# Mutating a nanobody against a mussel THAP4-like protein

The target is the THAP4-like heme-binding beta-barrel domain-containing protein from Mytilus galloprovincialis.

Target sequence: MSQLGKRMHELIKPLSWLLGKWRGEVGKGKYPTITDFNYVEELEFIHVGQPNIQFSAYSWHPETNKPMHREVGFIRRKADCDQIAFIIAQNLGICEIEEGTFTESEIKVESQSLGRLTFGSDPATKKV

Starting nanobody, numbered sequentially and not by an antibody scheme: QVQLVESGGGLVQPGGSLRLSCAASGSILLFHAVGWYRQAPGEQRESVASMIMGEPPKYADSVKGRFTISRDNAKNTVALQMNSLKPEDTAVYYCHALRMKYFRATDYWGQGTQVTVSS

Computed backbone of the complex, before any changes:
Amino acid sequence: MSQLGKRMHELIKPLSWLLGKWRGEVGKGKYPTITDFNYVEELEFIHVGQPNIQFSAYSWHPETNKPMHREVGFIRRKADCDQIAFIIAQNLGICEIEEGTFTESEIKVESQSLGRLTFGSDPATKKV
Amino acid sequence: QVQLVESGGGLVQPGGSLRLSCAASGSILLFHAVGWYRQAPGEQRESVASMIMGEPPKYADSVKGRFTISRDNAKNTVALQMNSLKPEDTAVYYCHALRMKYFRATDYWGQGTQVTVSS
């Protein structure tokens, strides 16, 4: 059964515009050529009737298809206001809480706290 | 609340070396790109060196072979080793990070550190 077959919790109804899959290419050309790049990103937001939204955010290199950042987590909303938080686990051994606000069409959040693994600090393309 | 703080700038003679360091308050693993820019008085800020996730380091033509960008994920720092410095390298050097998520790109900038190459 799809997520659309379940009643959305009232607390998160103002965020219903997020639900589903989003796919796009993040373009280059904002800066001179040395830092130009393209990345592909896919987002998915789902609910199961609880007062939260589950999400994934995946990125990869458009030419090589190499996976890049991969995030999964939950979105929570404070009752009766525009405050929102993202609780995130990232594929590089980091968890993150982002907090901020939302509108009918926009979310603005910043990192508030991070947790890191004590044993896995270097993904190490490095050390030749 | 990502903050970038540069250090290591100063006065050096032509042909000398400096190592710039950038400390991040978050984790540099979260960024899709980190790099260094510079700006001389009256000029536009220009890219010097960058590390883009999934790609080899990139350099401006004017610094290739002389400058090396690196990162230390454990120390949460990005460094720029600058060798064979020339008077035209004189500028304020800025640490830059780019975070891309939710189809948006957010730039983070340090306050800058002065590099002066002069006799």

Every structure and outcome here reflects a computer prediction of the interface, and none comes from an experiment.

## Step 1: p.Phe31Leu

Phe31, in the binder's CDR1, only grazes target His69, and this mutation trades its ring for a smaller aliphatic side chain. The mutant is predicted to bind about as well as the starting design, which remains the baseline. Leucine is just as marginal against His69, so the ring probably contributes little. Elsewhere, target Glu71 exchanges a salt bridge with binder Arg99 for a hydrogen bond with binder Tyr102.

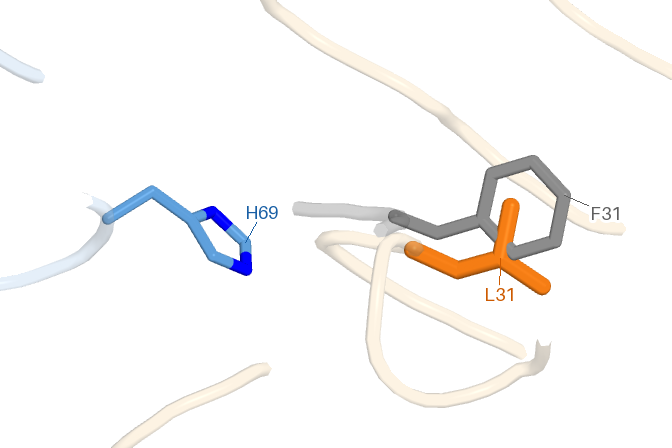
Close-up of p.Phe31Leu, with the old side chain in gray, the new one in orange and target His69 in blue. Only one of the repeated predictions is pictured each time, with dashes for its possible hydrogen bonds; a bond that most other predictions lack is treated as absent in the text.

## Step 2: p.His32Ala

Next door in CDR1, His32 rests against target His69 and hydrogen-bonds to it. Cutting it back to alanine leaves predicted binding essentially unchanged, and the mutation is not kept. Ala32 gives up His69 and touches target Phe37, while binder Tyr102 gains contacts and Arg104 loses its salt bridge to target Glu106. The gains and losses may roughly cancel.

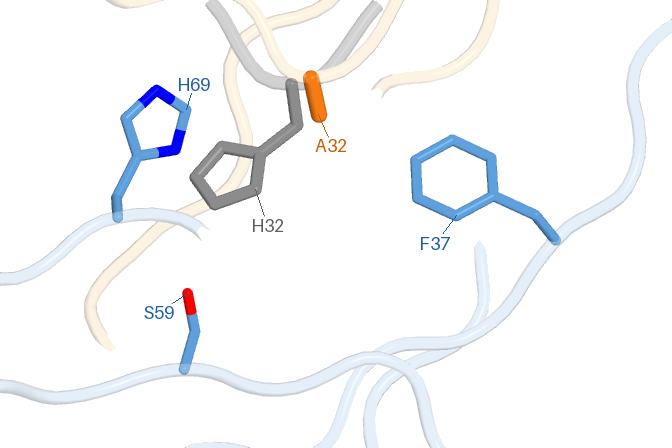
The p.His32Ala site with target Phe37, Ser59 and His69.

## Step 3: p.Phe31Tyr

This step adds a hydroxyl to binder Phe31, the ring that skims target His69. The design is predicted to bind neither better nor worse, so phenylalanine stays. Tyrosine finds no new partner, and framework Ser47 loses touch with target Ile34. With leucine and tyrosine both tolerated, position 31 looks peripheral.

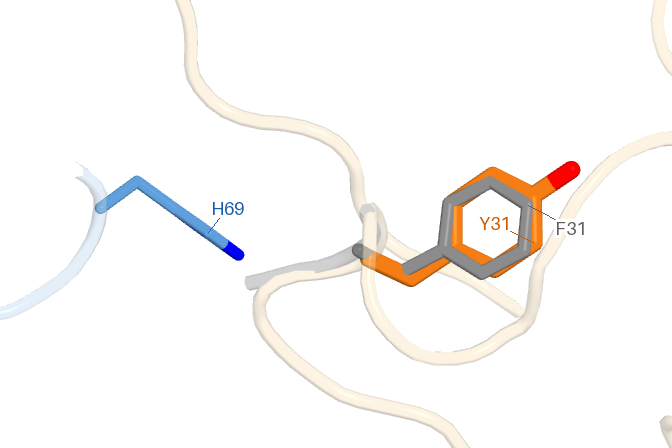
The p.Phe31Tyr mutation beside target His69.

## Step 4: p.Glu55Arg

Glu55 in CDR2 lies against target His61 and forms a hydrogen bond with it. Arginine reverses its charge. Predicted binding holds level, and the baseline stands. Arg55 also hydrogen-bonds to His61, which suggests that a negative charge is not required here. Framework Tyr37 gains contacts with target Thr33 and Ile34, while binder Met53 and Trp109 lose theirs with target Met68 and Tyr31, respectively.

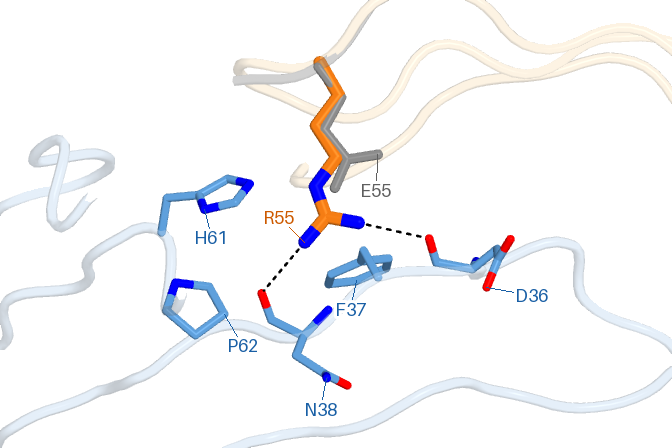
View of p.Glu55Arg with target Asp36, Phe37, Asn38, His61 and Pro62.

## Step 5: p.His32Trp

Binder His32, the hydrogen-bond partner of target His69, now becomes a much larger aromatic. This variant is predicted to bind much like the baseline and is set aside. The indole lies against target Asn38, Tyr39 and Met68, but the bond to His69 is gone. There is apparently room for a big side chain, though the added surface may only offset the lost polar contact.

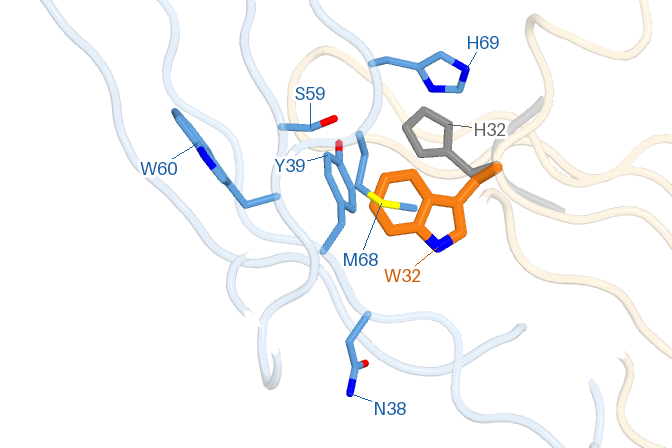
The p.His32Trp site among target Asn38, Tyr39, Ser59, Trp60, Met68 and His69.

## Step 6: p.Gly54Thr

Gly54 in CDR2 has only glancing contact with target loop residues His61 and Lys66. Giving it a threonine side chain makes no real difference to predicted binding, so the baseline keeps glycine. Thr54 merely brushes Lys66, and neighboring Glu55 loses its hydrogen bond to target His61. The partly polar side chain seems to find no useful seat.

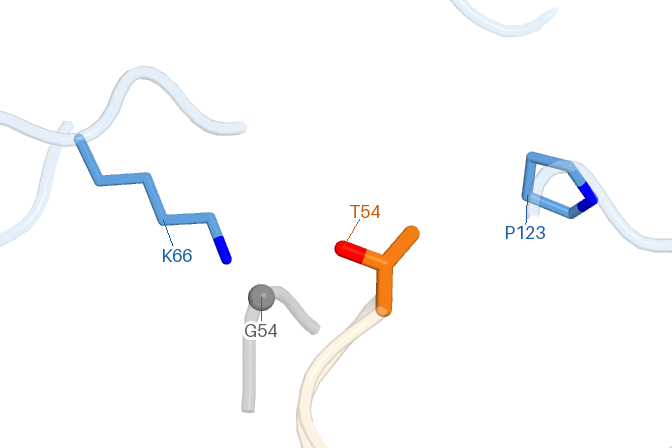
View of p.Gly54Thr, with the old binder superposed on the new pose, near target Lys66 and Pro123.

## Step 7: p.Gly54Val

The same binder glycine, at the fringe of target His61 and Lys66, becomes valine. The result is predicted to bind better and becomes the baseline. Val54 settles against both residues, and binder Ser27 gains contact with target Ile94.

Valine has nearly the shape of threonine, with a methyl in place of the hydroxyl. A plausible reading is that a histidine ring and the hydrocarbon stem of a lysine suit a fully nonpolar neighbor, which has no hydroxyl to strip of water.

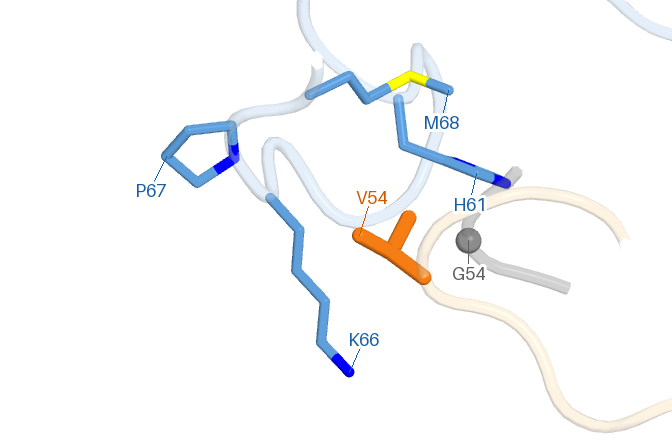
The p.Gly54Val site with target His61, Lys66, Pro67 and Met68.

## Step 8: p.Glu55Leu

With Val54 in place, binder Glu55 still touches and hydrogen-bonds to target His61. Swapping it for leucine gives about the same predicted binding, and the swap is dropped. Leu55 leans on His61 without a hydrogen bond, while Val54 loses its own contact with that ring. Since arginine is also tolerated, position 55 appears undemanding about chemistry.

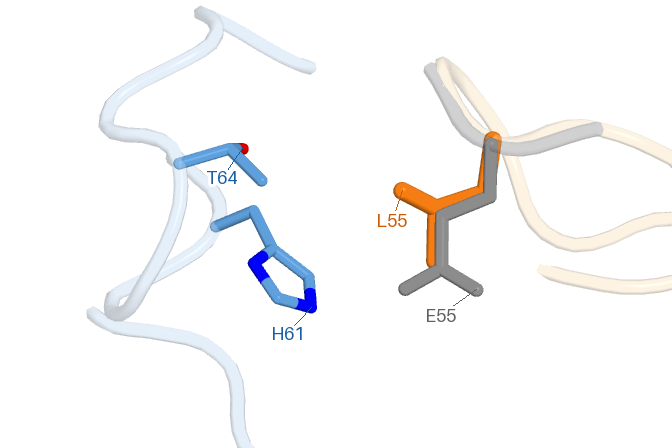
The p.Glu55Leu mutation next to target His61 and Thr64.

## Step 9: p.Gly26Lys

Gly26 in CDR1 scarcely reaches target Leu114, and lysine gives it a long, charged side chain. No gain or loss in binding is predicted, so glycine stays. Lys26 does rest on Leu114, and the backbone of binder Leu29 bonds to target Gln90, but Val54 comes away from target His61 and Lys66. Contact gained by one loop may be paid for by another.

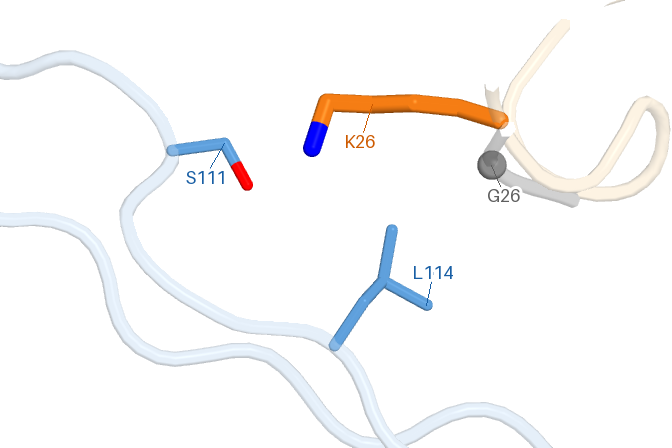
View of p.Gly26Lys with target Ser111 and Leu114.

## Step 10: p.Tyr59Phe

This mutation removes the hydroxyl from Tyr59, a CDR2 residue with no consistent target contact. The variant is predicted to bind on a par with the baseline and is not carried forward. Phe59 does not engage the target either, which probably explains the indifference.

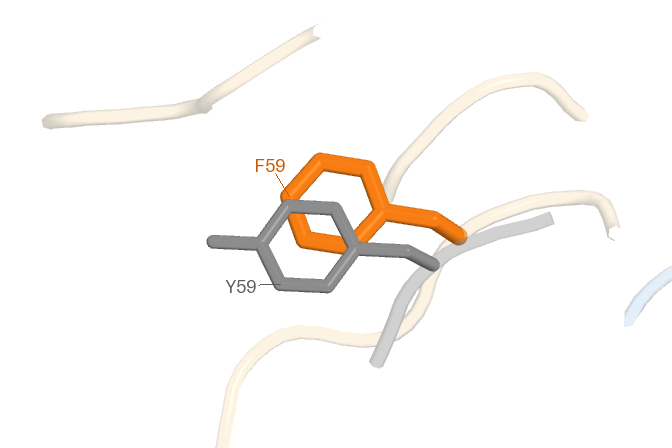
The p.Tyr59Phe site, with no target residue near enough to show.

## Step 11: p.Tyr102His

Tyr102 in CDR3 sits against target Leu43 and Phe86, hydrogen-bonds to Glu98 and makes a backbone hydrogen bond to Glu41. With histidine here, the nanobody is predicted to bind worse, so tyrosine is retained. His102 keeps the backbone bond and the Phe86 contact but loses Leu43 and Glu98. The smaller ring is probably too short to cover the hydrophobic strand residues and reach the glutamate as well.

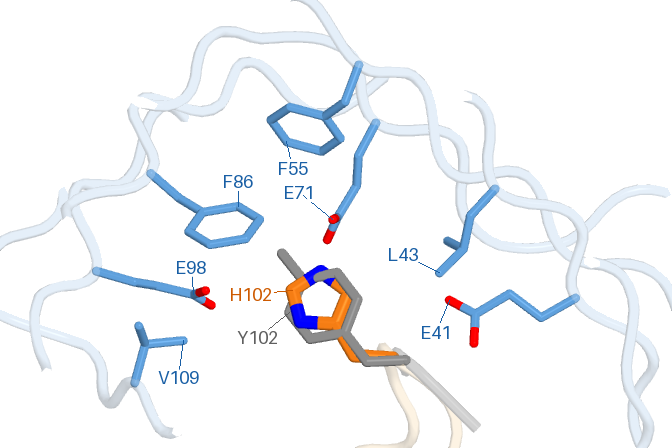
The p.Tyr102His site with target residues including Glu41, Leu43, Phe86 and Glu98.

## Step 12: p.His32Lys

In the current baseline, binder His32 touches target Phe37, Met68 and His69 and hydrogen-bonds to the last. Lysine in its place is predicted to bind better, and it joins Val54 in the baseline. Lys32 runs along target Tyr39 and Met68 and hydrogen-bonds to both Ser59 and His69. Some contacts elsewhere lapse, including the salt bridge from binder Arg99 to target Glu71.

The likely advantage is a flexible hydrocarbon stem that fits the nonpolar surface while delivering an amine to polar partners. Neither alanine nor tryptophan makes those hydrogen bonds.

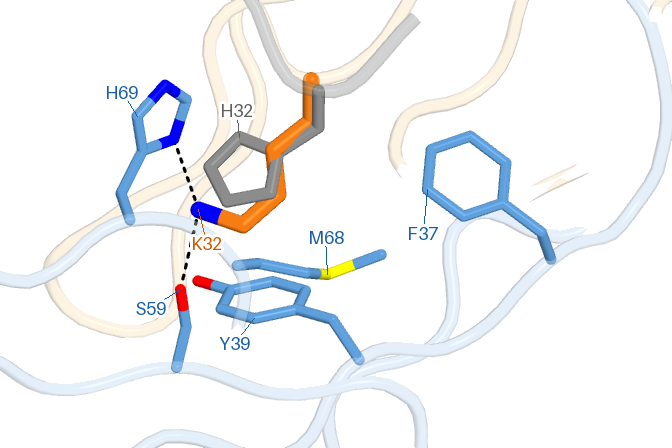
View of p.His32Lys with target Phe37, Tyr39, Ser59, Met68 and His69.

## Step 13: p.Met100Ala

Met100 in CDR3 lies against target Phe37 and Tyr39, and alanine trims it to a methyl group. The trimmed design is predicted to bind better and takes over as the baseline. Ala100 still touches both rings. Nearby, binder Arg104 gains a backbone hydrogen bond to target Tyr39 and Ala105 meets target Tyr31, while framework Tyr37 shifts its hydrogen bonding to target Thr35.

Methionine's extra length thus seems unnecessary, and removing it may let CDR3 sit closer to the target strand.

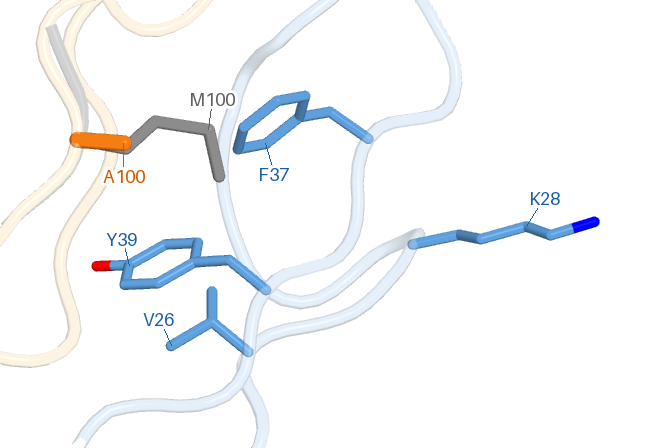
The p.Met100Ala site with target Val26, Lys28, Phe37 and Tyr39.

## Step 14: p.Phe103Lys

Phe103 in CDR3 nestles among target Trp22, Arg23, Gly24, Val26, Glu41 and Leu43, with backbone hydrogen bonds to Tyr39 and Glu41. Changed to lysine, it yields a design predicted to bind far worse, which is discarded. Lys103 makes backbone bonds to target Tyr31 and Glu41 but reproduces none of the ring's packing. This patch seems to need a broad hydrophobic face that a thin, charged chain cannot supply.

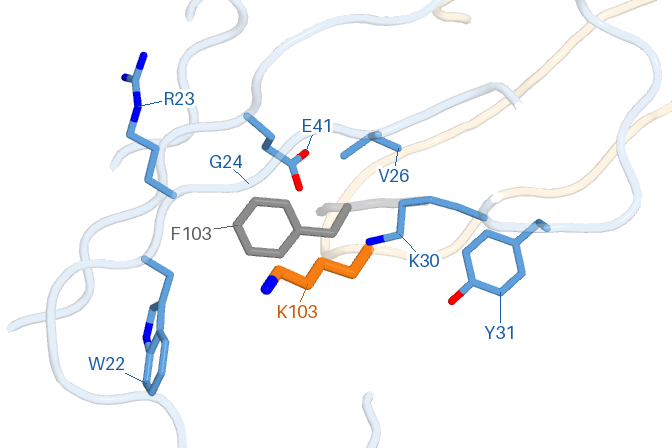
View of p.Phe103Lys with target residues including Trp22, Arg23, Gly24, Val26, Tyr31 and Glu41.

## Step 15: p.Ala100Lys

Binder Ala100, tucked against target Phe37 and Tyr39, is lengthened to lysine. Predicted binding is much worse, and alanine stays. The mutant cannot be placed reliably on the target, so its contacts offer no explanation. Because the similarly long methionine is accommodated, a charge in this close, aromatic setting may be a bigger problem than size alone.

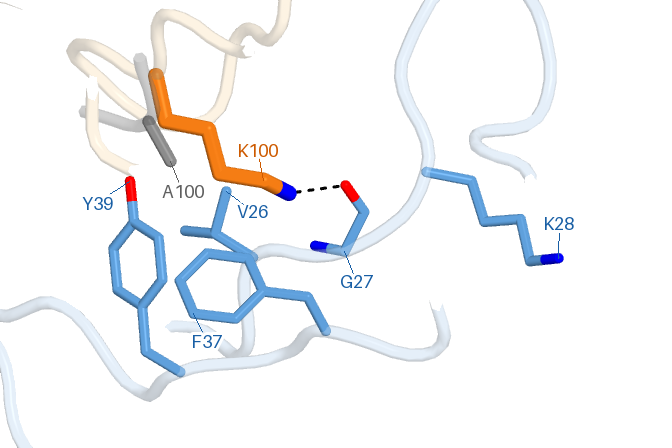
The p.Ala100Lys site with target Val26, Gly27, Lys28, Phe37 and Tyr39.

## Step 16: p.Lys32Asn

Binder Lys32 now contacts target Phe37, Tyr39 and Met68 and hydrogen-bonds to Ser59 and His69. Asparagine is also polar, but shorter and neutral. It is predicted to bind far worse, leaving the baseline as it is. Asn32 keeps only Phe37, and binder Leu29 loses its backbone bonds to target His69 and Gln90 along with its contact with Leu92. Asparagine probably lacks the reach, and CDR1 appears to loosen despite some new contacts in CDR3.

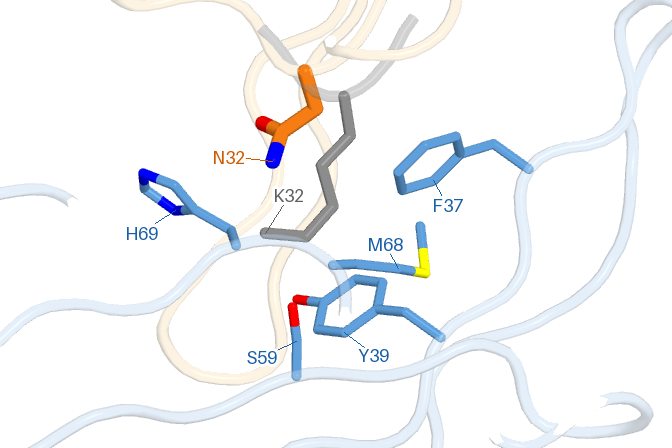
The p.Lys32Asn mutation amid target Phe37, Tyr39, Ser59, Met68 and His69.

## Step 17: p.Ala33Met

Ala33 in CDR1 rests on target Phe37. Extending it to methionine has no clear effect on predicted binding, and the mutation is not adopted. Met33 only skims target Thr35 and Phe37, so the extra atoms seem to be tolerated without finding a pocket to fill.

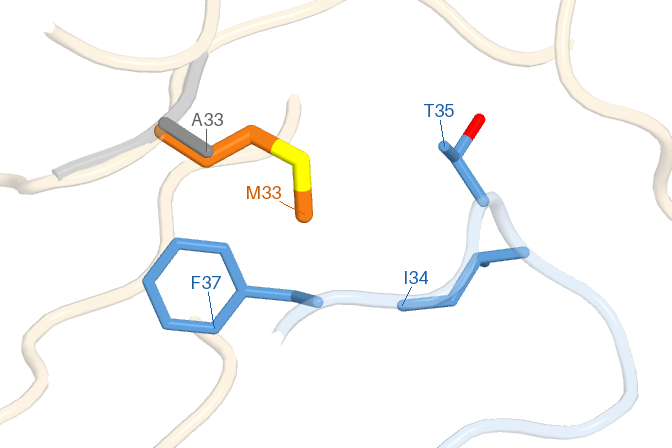
View of p.Ala33Met with target Ile34, Thr35 and Phe37.

## Step 18: p.Lys32Tyr

Tyrosine replaces binder Lys32, which lies along target Phe37, Tyr39 and Met68 and bonds to Ser59 and His69. The mutant is predicted to bind far worse, so lysine remains. Tyr32 preserves the nonpolar contacts but makes neither hydrogen bond. Binder Val54 also leaves target His61 and Lys66, and framework Tyr37 loses its bond to target Thr35.

Together with asparagine, this points to lysine's amine as the important feature. The neutral results for alanine and tryptophan come from comparison with histidine in an earlier baseline, so they do not show that either could replace lysine.

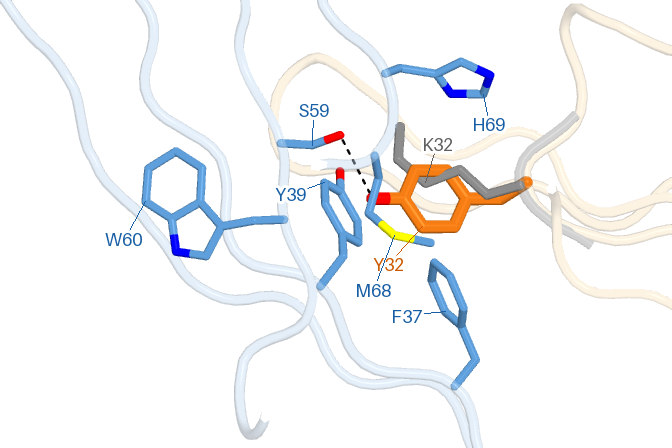
The p.Lys32Tyr site with target Phe37, Tyr39, Ser59, Trp60, Met68 and His69.

## The final design: p.His32Lys, p.Gly54Val and p.Met100Ala

The best design is the baseline from step 13: QVQLVESGGGLVQPGGSLRLSCAASGSILLFKAVGWYRQAPGEQRESVASMIMVEPPKYADSVKGRFTISRDNAKNTVALQMNSLKPEDTAVYYCHALRAKYFRATDYWGQGTQVTVSS

With these three mutations it is predicted to bind far better than the starting nanobody, and its interface is modelled with confidence.

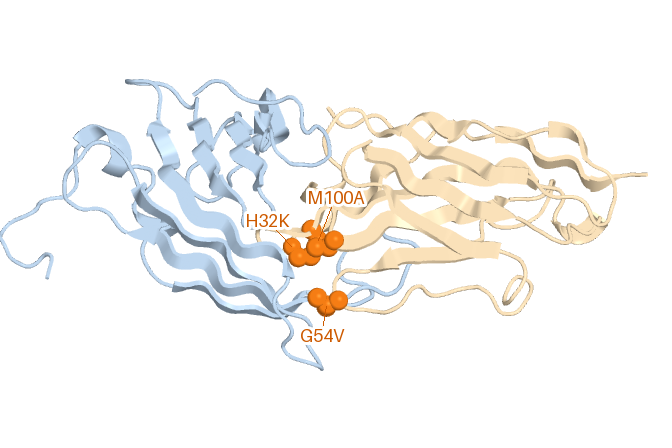
The whole final complex, with the target in pale blue, the binder in pale orange and the side chains of Lys32, Val54 and Ala100 as orange spheres.

## What this target wants from a binder

The predictions favor a CDR3 that lays large aromatics on the target's strands: Phe103 against the patch around Trp22, Val26 and Leu43, and Tyr102 spanning Leu43, Phe86 and Glu98. They also favor a small residue at binder position 100, against target Phe37 and Tyr39. Binder Arg99 and Lys101 form salt bridges within the target's acidic cluster of Glu71, Glu96 and Glu98, although no step tests them directly.

In CDR1, position 32 does best with lysine, a long hydrogen-bond donor that reaches target Ser59 and His69. In CDR2, position 54 favors nonpolar valine near target His61 and Lys66. The substitutions tried at binder positions 26, 31, 33, 55 and 59 make little predicted difference.

The changes to avoid, according to the predictions, are lysine at binder position 100 or 103, the smaller histidine ring at 102, and replacements for Lys32 that give up its hydrogen bonds, even if they cover the same surface.